The surface that the binder covered on the target, a Crp-like helix-turn-helix domain-containing protein from Desulforamulus putei, was mostly helical, with a strand and two loops at its edge. It mixed greasy and aromatic side chains with polar and charged ones, most of the charges positive. Domains of this family typically bind DNA. The binder was an antibody Fv, made of a VH and a VL domain. All structures and outcomes below were computed with a prediction model, not measured, and real binding may differ.

Target sequence: MNMVKVLGDLLKSSFTIINSLVFKETYLRLAEFLVHAAEDIGIPVQQGIKLELGLTTEEIALMVGATRQTVSVFLNDLQKSGILEKVNRRTILIKDLKKLQGIESGF

Starting binder: VH: EVQLVQSGAEVKKPGESLKISCKGSGYTFTDYYIGWVRQMPGKGLEWMGIIDPEDSKTRYSPSFQGQVTISADKSISTAYLQWSSLKASDTAMYYCARNDRDRVTYDFWGQGTLVTVSS VL: DIQMTQSPSSLSASVGDRVTITCRASQSIFKALNWYQQKPGKAPKLLIYAADNLESGVPSRFSGSGSGTDFTLTISSLQPEDFATYYCQQIADDNFTFGQGTKVEVK

The two are predicted to dock like this:
Amino acid sequence: MNMVKVLGDLLKSSFTIINSLVFKETYLRLAEFLVHAAEDIGIPVQQGIKLELGLTTEEIALMVGATRQTVSVFLNDLQKSGILEKVNRRTILIKDLKKLQGIESGF
Amino acid sequence: EVQLVQSGAEVKKPGESLKISCKGSGYTFTDYYIGWVRQMPGKGLEWMGIIDPEDSKTRYSPSFQGQVTISADKSISTAYLQWSSLKASDTAMYYCARNDRDRVTYDFWGQGTLVTVSS
Amino acid sequence: DIQMTQSPSSLSASVGDRVTITCRASQSIFKALNWYQQKPGKAPKLLIYAADNLESGVPSRFSGSGSGTDFTLTISSLQPEDFATYYCQQIADDNFTFGQGTKVEVK
Repeated sequence: MNMVKVLGDLLKSSFTIINSLVFKETYLRLAEFLVHAAEDIGIPVQQGIKLELGLTTEEIALMVGATRQTVSVFLNDLQKSGILEKVNRRTILIKDLKKLQGIESGF
Repeated sequence: EVQLVQSGAEVKKPGESLKISCKGSGYTFTDYYIGWVRQMPGKGLEWMGIIDPEDSKTRYSPSFQGQVTISADKSISTAYLQWSSLKASDTAMYYCARNDRDRVTYDFWGQGTLVTVSS
Repeated sequence: DIQMTQSPSSLSASVGDRVTITCRASQSIFKALNWYQQKPGKAPKLLIYAADNLESGVPSRFSGSGSGTDFTLTISSLQPEDFATYYCQQIADDNFTFGQGTKVEVK
């Protein structure tokens, strides 16, 4: 067994784990931000809770300590899951607040 | 109708300067980033960098940092790519494309500008 | 730096074939991956964004899948207009790197 190769493989594996943990933490932070926004300024409508945030993806990213591309893929994932819908550039409809809160608690 | 119209083909000699343009129409120019992509003859796509035309903040690929300048003039809905001193290795097709602020996608592309640098 | 490796570099296929193209990232990028199509003499065209979302106006025979490091573009039944070169692009960091491309040629 080559000790240098074994150490190199362990370092690569550790980087993969760390990178995954950072994504999960940022995902949780975004979910927490959206839950708090829904509680503070959310408007109940027939389809769910309407958030008139007036924030772009870039601005949300600043608030949760992420890049716009990270927030973009996370919002898309939440939309694909049926938890929210991006109605327009500045308005988000939260369709399932319970699932969104569950993401916050399940991490 | 969204369009990105690039300036025409260029034939240059090594050491000359060049500035090519990309004019957007049919949308609010400052709502999108503009990126530049190089494609050398017979090769793949290479991301060069991106500019926010609202405030002119730019970001470059490490491979292109210091090699080119990306700029924009939002008053005429135009982005630019420029070289202070061309090399033969700069011979390529250059595309501009707008980048969606929310999806982070290059959803519309210019027709390309062919730059040929030869003695 | 995140490297993107596409495979195969080229493939030959017939109309009606199921075509699968893979893209591998050197580290986890979650779902921060877009797919583009480029025909000879033409600018690239967006097909798939955020790993598995079909762009508006793109035929449903195209689909994307994957998360983390391994991603797949699938054409369920190849059509004559699908002979082209396909590129993945990662957007996980500040350097939006393309894969080297996969050329799909007529058999």

Residues are numbered sequentially along each chain. In the starting model, VH lay over Glu58, Arg68 and Lys86 of the target, mainly through CDR-H3: Arg101 and Asp102 formed salt bridges with Glu58 and Lys86, and Asn99 hydrogen-bonded to Arg68. VL covered the helical part, where Phe30 packed against Phe23, Val73, Phe74 and Asp77, and Lys31 paired with Asp77. This binder was the first reference; each trial below was compared with the reference of the moment.

The first trial made one change in CDR-H3, VH Arg101 to Gln. It ranked far lower, and the reference stayed as it was. Arg101 had formed a salt bridge with target Glu58, whereas Gln101 could not be placed reliably in the model. Glutamine is polar but uncharged, so the loss of that charge pair may have contributed, although the contacts do not show why the fall was so large.

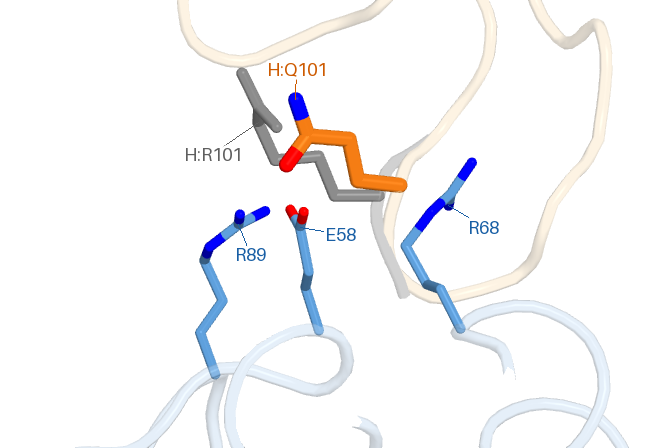
Close-up of VH Arg101 to Gln with target residues Glu58, Arg68 and Arg89; the old side chain is gray, the new one orange and the target blue. Here and below, any dashes link polar atoms that lie close in one sampled model; only those that persist from model to model count as bonds in the text.

The next trial combined VH Arg103 to Asn, in CDR-H3, with VL Phe96 to Trp, in CDR-L3. Computed binding went up, and the pair became the new reference. Position 103 kept its backbone hydrogen bond to target Ser72, and the asparagine added a hydrogen bond to Lys86. Trp96 packed on Gln69, as the phenylalanine had. Elsewhere, VL Lys31 now also packed on Asp77, while VL Asn53 lost its hydrogen bond to Asn76. Taking a positive charge away from the neighborhood of Lys86 may have helped, but the trial could not divide the credit between the two changes.

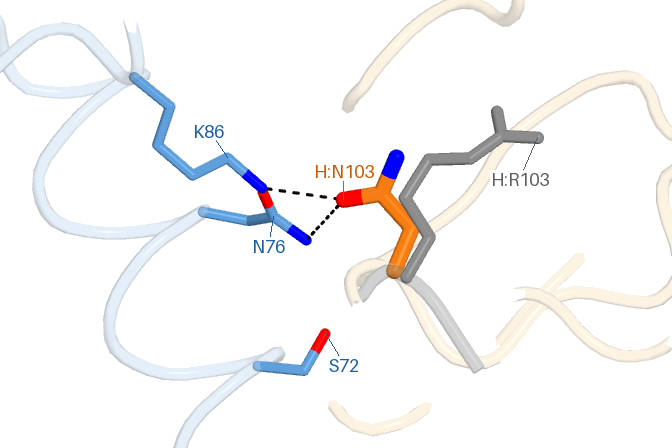
Close-up of VH Arg103 to Asn with target residues Ser72, Asn76 and Lys86.

VH Asn99 to Glu, again in CDR-H3, was tried alone. Predicted binding was stronger, and the change was carried forward. Asn99 had hydrogen-bonded to target Arg68; Glu99 formed a salt bridge with it instead. This came at some cost nearby, since the backbone hydrogen bond from VH Asp100 and the packing of VH Val104, both to Arg68, disappeared, as did a backbone hydrogen bond from VL Ser28 to Asn19. A negative side chain facing a positive one is a plausible reason for the gain.

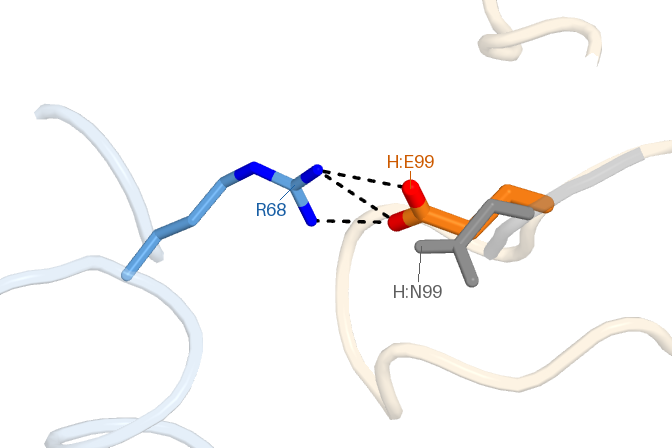
Close-up of VH Asn99 to Glu with target residue Arg68.

Two changes followed together: VH Asp102 to Tyr in CDR-H3 and VL Asp52 to Ser in CDR-L2. The double variant ranked lower than the reference, which was kept. Asp102 had hydrogen-bonded to target Thr57 and, in this reference, formed a salt bridge with Arg89. Tyr102 kept the backbone hydrogen bond to Ser72, packed on Lys86 and Arg89, and used its side chain to hydrogen-bond to the backbone of Asn88. In VL, Ser52 kept the backbone hydrogen bond to Lys80 but lost the packing that Asp52 had made there. Both changes removed a negative charge near positive target residues, which may be why the pair fell short; neither can be blamed separately.

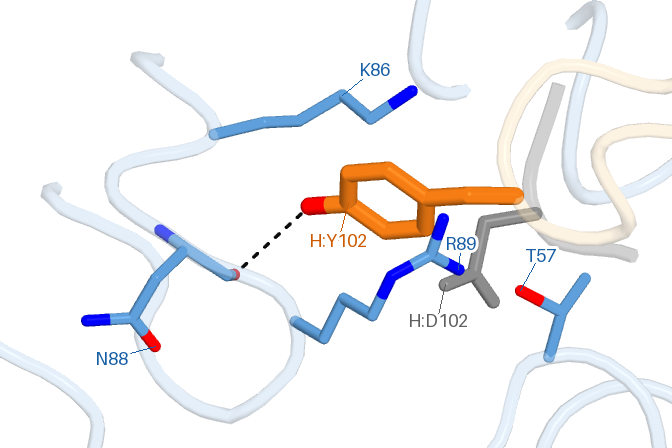
Close-up of VH Asp102 to Tyr with target residues Thr57, Lys86, Asn88 and Arg89.

VH Arg101 was then changed to Tyr, alongside VL Ala32 to Glu in CDR-L1. Predicted binding was weaker, and the reference did not move. The new side chains were far from idle. Tyr101 packed on target Thr56 and Arg68 and hydrogen-bonded to Glu58, both to its side chain and to its backbone, while Glu32 packed on Thr70 and Val73 and hydrogen-bonded to Thr70. Against this, the salt bridge from Arg101 to Glu58 was gone, along with the hydrogen bond from VH Tyr33 to Glu58 and the backbone hydrogen bond from VH Asn103 to Ser72. The new contacts may not have made up for the lost ones, but the trial does not say which change mattered more.

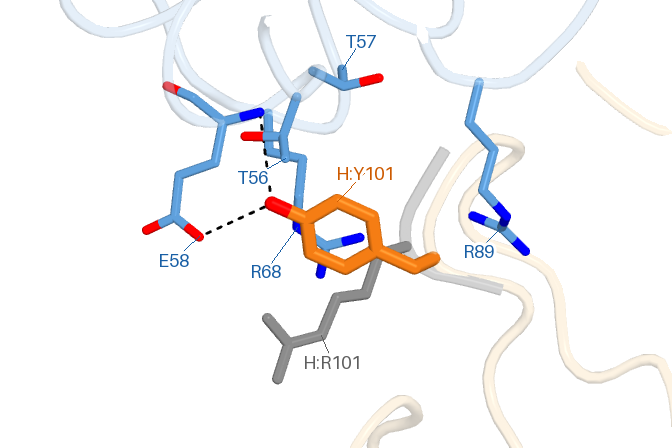
Close-up of VH Arg101 to Tyr with target residues Thr56, Thr57, Glu58, Arg68 and Arg89.

A smaller change came next, VL Asp94 to Glu in CDR-L3. It left the ranking about where it was, so the reference stood. Asp94 had made only slight contact with target Gln69, and Glu94 did little more, grazing Thr67 and Gln69. The two side chains carry the same charge and differ only in length, which fits so small an effect at the margin of the interface.

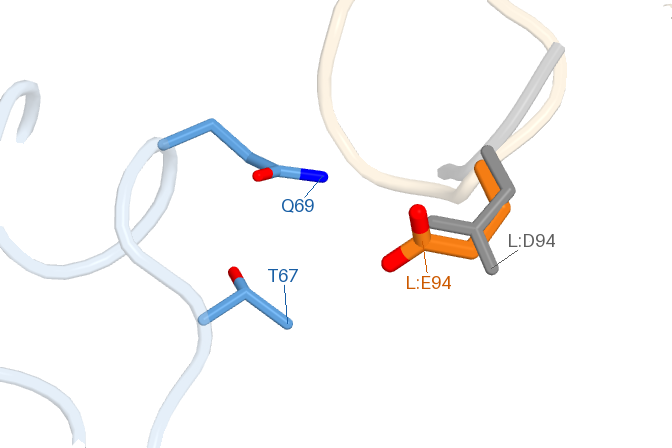
Close-up of VL Asp94 to Glu with target residues Thr67 and Gln69.

VL Ala32, in CDR-L1, was next changed to Ser on its own. Computed binding was essentially unchanged, and the reference was retained. Both residues touched target Val73 only lightly. Serine is nearly as small as alanine, and its hydroxyl found no partner on the target in the model.

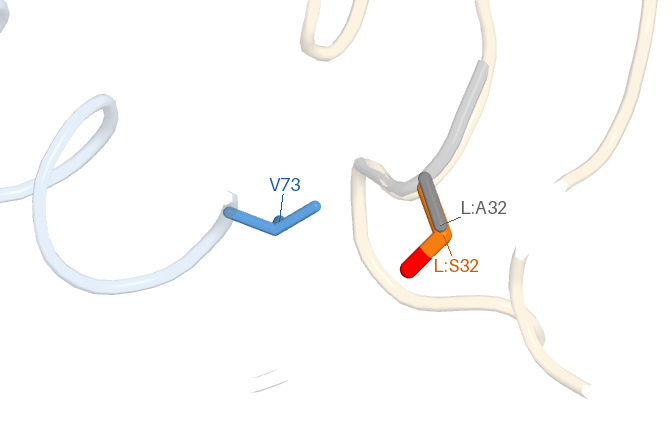
Close-up of VL Ala32 to Ser with target residue Val73.

In CDR-H1, VH Tyr33 to Phe removed a single hydroxyl group. Once more the variant ranked level with the reference, which stayed in place. The hydrogen bond from Tyr33 to target Glu58 was lost, but Phe33 still packed on Arg68, and VH Arg101 gained a backbone hydrogen bond to Arg68. The hydroxyl's hydrogen bond therefore seemed to count for little in the prediction, perhaps because the aromatic packing remained.

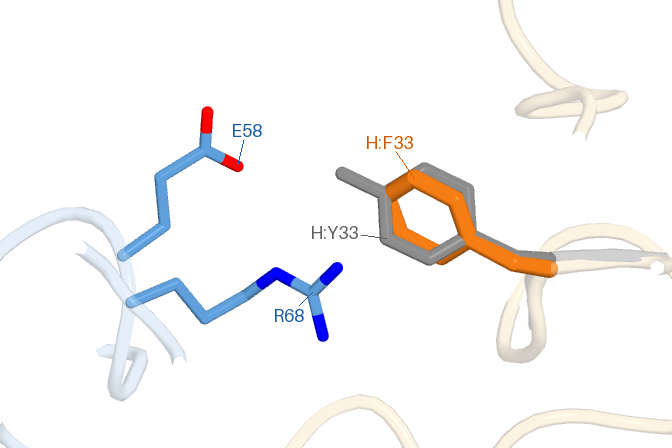
Close-up of VH Tyr33 to Phe with target residues Glu58 and Arg68.

The same position was revisited with VH Tyr33 to Leu, joined by VL Ala92 to Asp in CDR-L3. This pair ranked higher and became the new reference. Its contacts do not explain why. Leu33 lost the hydrogen bond to target Glu58 and most of the packing on Arg68, and Asp92 only brushed Phe23 and Gln69. VH Arg101 gained a backbone hydrogen bond to Arg68 but no longer formed its salt bridge with Glu58. The gain belongs to the pair, and neither change can claim it.

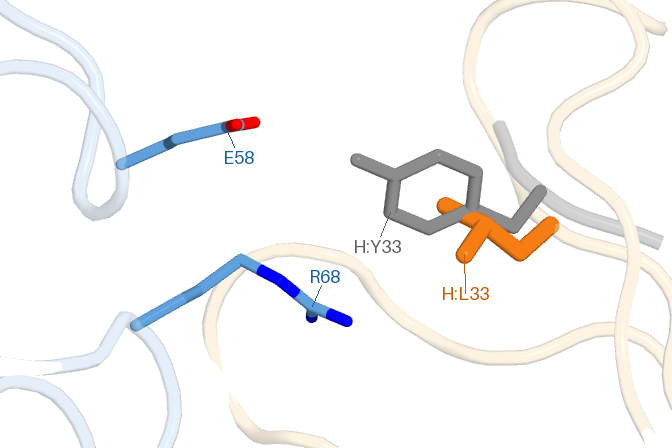
Close-up of VH Tyr33 to Leu with target residues Glu58 and Arg68.

Two arginines were then introduced at once, through VH Asp100 to Arg in CDR-H3 and VL Tyr49 to Arg in the framework. Computed binding went down sharply, and the reference was kept. Asp100 had formed a salt bridge with target Arg89, and Tyr49 had packed on Asn76; the model could settle neither replacement with any confidence. Reversing the charge opposite Arg89 would be expected to swap attraction for repulsion, though the share due to Tyr49 remains unknown.

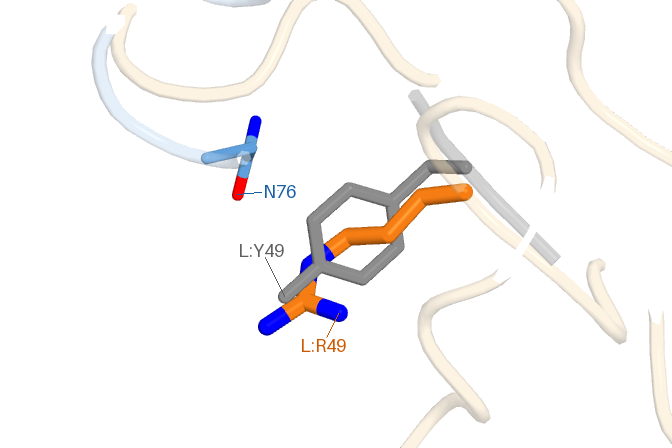
Close-up of VL Tyr49 to Arg with target residue Asn76.

VL Phe30, in CDR-L1, was changed to Leu with nothing else altered. The variant ranked far lower, leaving the reference in place. Phe30 had packed on target Tyr27, Val73, Phe74 and Asp77, whereas Leu30 held no lasting contact with the target, and the packing of VL Lys31 on Asp77 went too. Leucine is greasy but smaller and not aromatic, so it may have filled this site poorly.

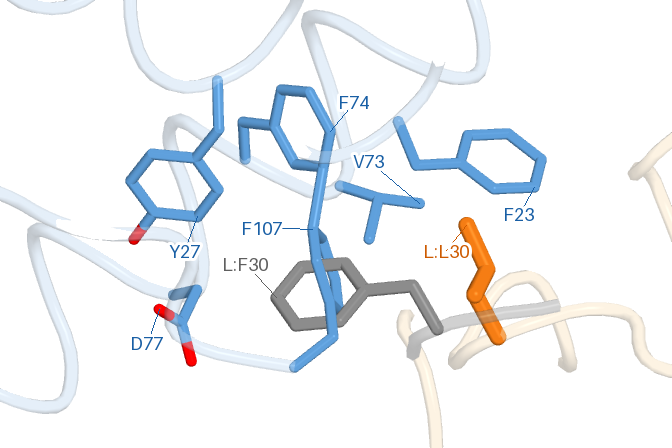
Close-up of VL Phe30 to Leu with target residues Phe23, Tyr27, Val73, Phe74, Asp77 and Phe107.

Tyrosine was next placed at two positions, with VH Asp102 to Tyr and VL Phe30 to Tyr. Predicted binding was much weaker, and the reference was unchanged. The model gave no dependable placement for either tyrosine, so the earlier contacts of Asp102 with Thr57, Ser72 and Arg89, and of Phe30 with its greasy neighbors, could not be counted on. The first change removed a negative charge and the second added a polar hydroxyl to a largely greasy contact; either could have hurt, and the trial does not separate them.

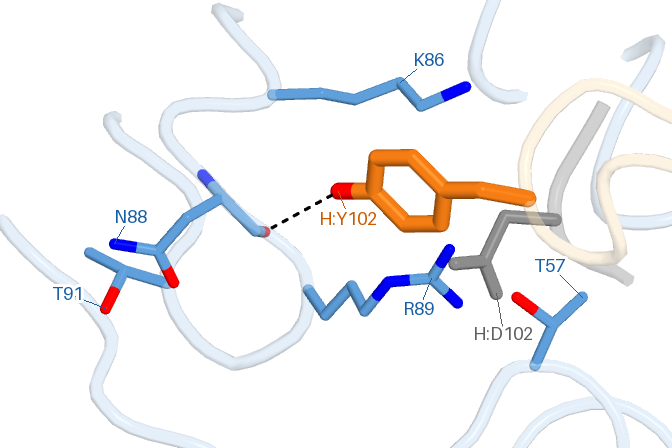
Close-up of VH Asp102 to Tyr with target residues Thr57, Lys86, Asn88, Arg89 and Thr91.

VL Ser28 to Tyr, also in CDR-L1, was tried alone. It ranked higher and was adopted as the reference. Ser28 had only skimmed target Asn19 and Phe23; Tyr28 packed on Thr16, Asn19, Ser20 and Phe23. VL Ile91 also gained a backbone hydrogen bond to Gln69. The larger aromatic side chain probably helped by covering a stretch of helix that serine was too small to reach.

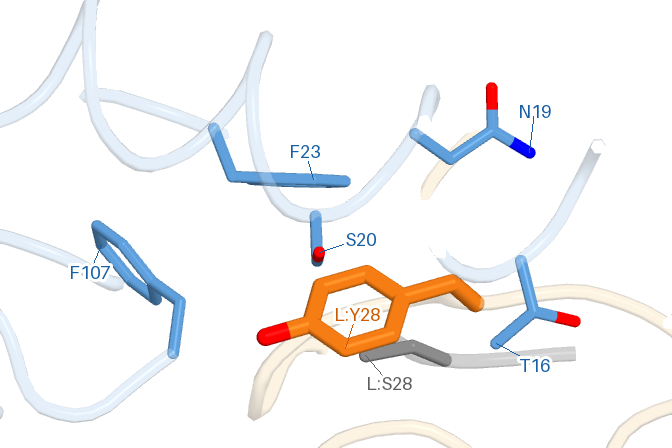
Close-up of VL Ser28 to Tyr with target residues Thr16, Asn19, Ser20, Phe23 and Phe107.

Proline was then placed in two loops, by VH Val104 to Pro in CDR-H3 and VL Ile29 to Pro in CDR-L1. The result ranked far below the reference, which was kept. Val104 had packed on target Gln69 and Ile29 had lightly touched Phe23, but neither proline took up a reliable position. Proline restricts the backbone, which may have disturbed one loop or both.

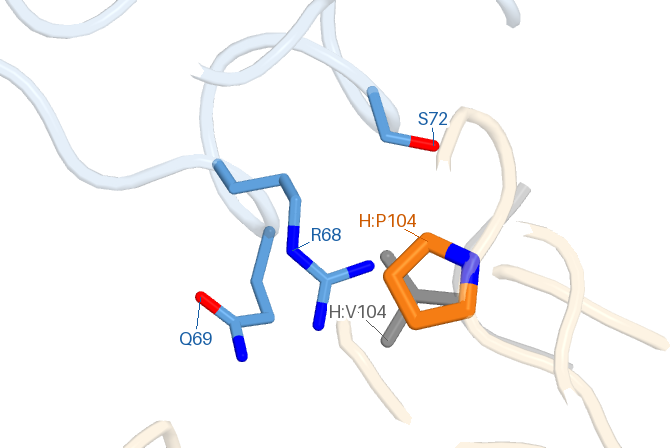
Close-up of VH Val104 to Pro with target residues Arg68, Gln69 and Ser72.

Another trial paired VL Gln27 to Tyr with VL Phe30 to Ile, both in CDR-L1. Computed binding dropped steeply, and the reference held. VL Tyr27 only grazed target Asn19, where Gln27 had made no steady contact. Ile30 still packed on Phe23, Val73, Phe74 and Phe107 but lost Tyr27 and Asp77 of the target, and VL Lys31 shifted its packing from Asp77 to Phe107. The loss of the aromatic ring at position 30 is a likely contributor, although the change at position 27 was not tested apart from it.

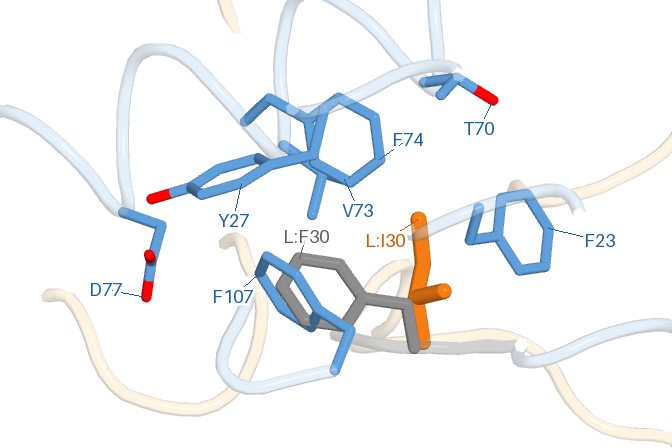
Close-up of VL Phe30 to Ile with target residues Phe23, Tyr27, Thr70, Val73, Phe74, Asp77 and Phe107.

The best binder overall was therefore the reference set by VL Ser28 to Tyr. It also carried VH Tyr33 to Leu, Asn99 to Glu and Arg103 to Asn, and VL Ala92 to Asp and Phe96 to Trp, and it ranked far higher than the starting binder.

Final binder: VH: EVQLVQSGAEVKKPGESLKISCKGSGYTFTDYLIGWVRQMPGKGLEWMGIIDPEDSKTRYSPSFQGQVTISADKSISTAYLQWSSLKASDTAMYYCAREDRDNVTYDFWGQGTLVTVSS VL: DIQMTQSPSSLSASVGDRVTITCRASQYIFKALNWYQQKPGKAPKLLIYAADNLESGVPSRFSGSGSGTDFTLTISSLQPEDFATYYCQQIDDDNWTFGQGTKVEVK

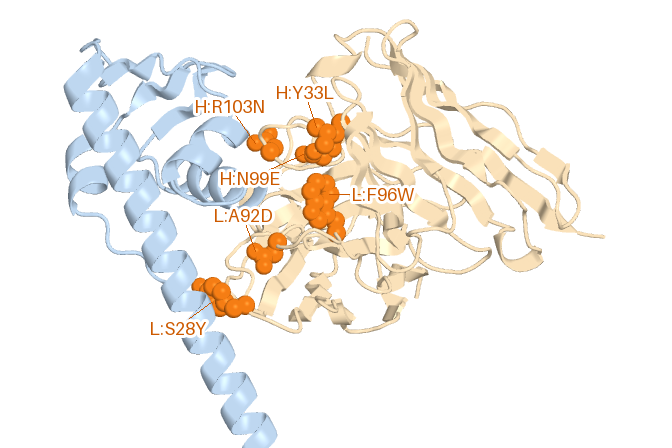
The whole final complex, with the target pale blue, the binder pale orange and the side chains that differ from the start shown as orange spheres.

Taken together, the predictions favored a binder that set aromatic side chains on the target's helices and negative ones against its basic residues. VL position 30 called for phenylalanine: leucine alone was much worse, and tyrosine and isoleucine failed in company with other changes. VL position 28 favored a large aromatic residue, which packed along Thr16 to Phe23. In CDR-H3, glutamate at position 99 suited Arg68. Aspartate looked preferable at positions 100 and 102, near Arg89 and Lys86, though its replacements there were only tried in pairs. Arginine at VH position 101 was worth keeping, since glutamine was much worse and tyrosine, in a pair, was worse; yet its salt bridge with Glu58 was absent from the best model, so that bond cannot be the whole reason. Asparagine at VH position 103 and tryptophan at VL position 96 were favored only as a pair, as were leucine at VH position 33 and aspartate at VL position 92. VL positions 32 and 94 tolerated small changes without benefit. The predictions advised against shrinking the aromatic contact at VL position 30, against adding positive charge near Arg89 and, more tentatively, against putting proline into CDR-H3 or CDR-L1.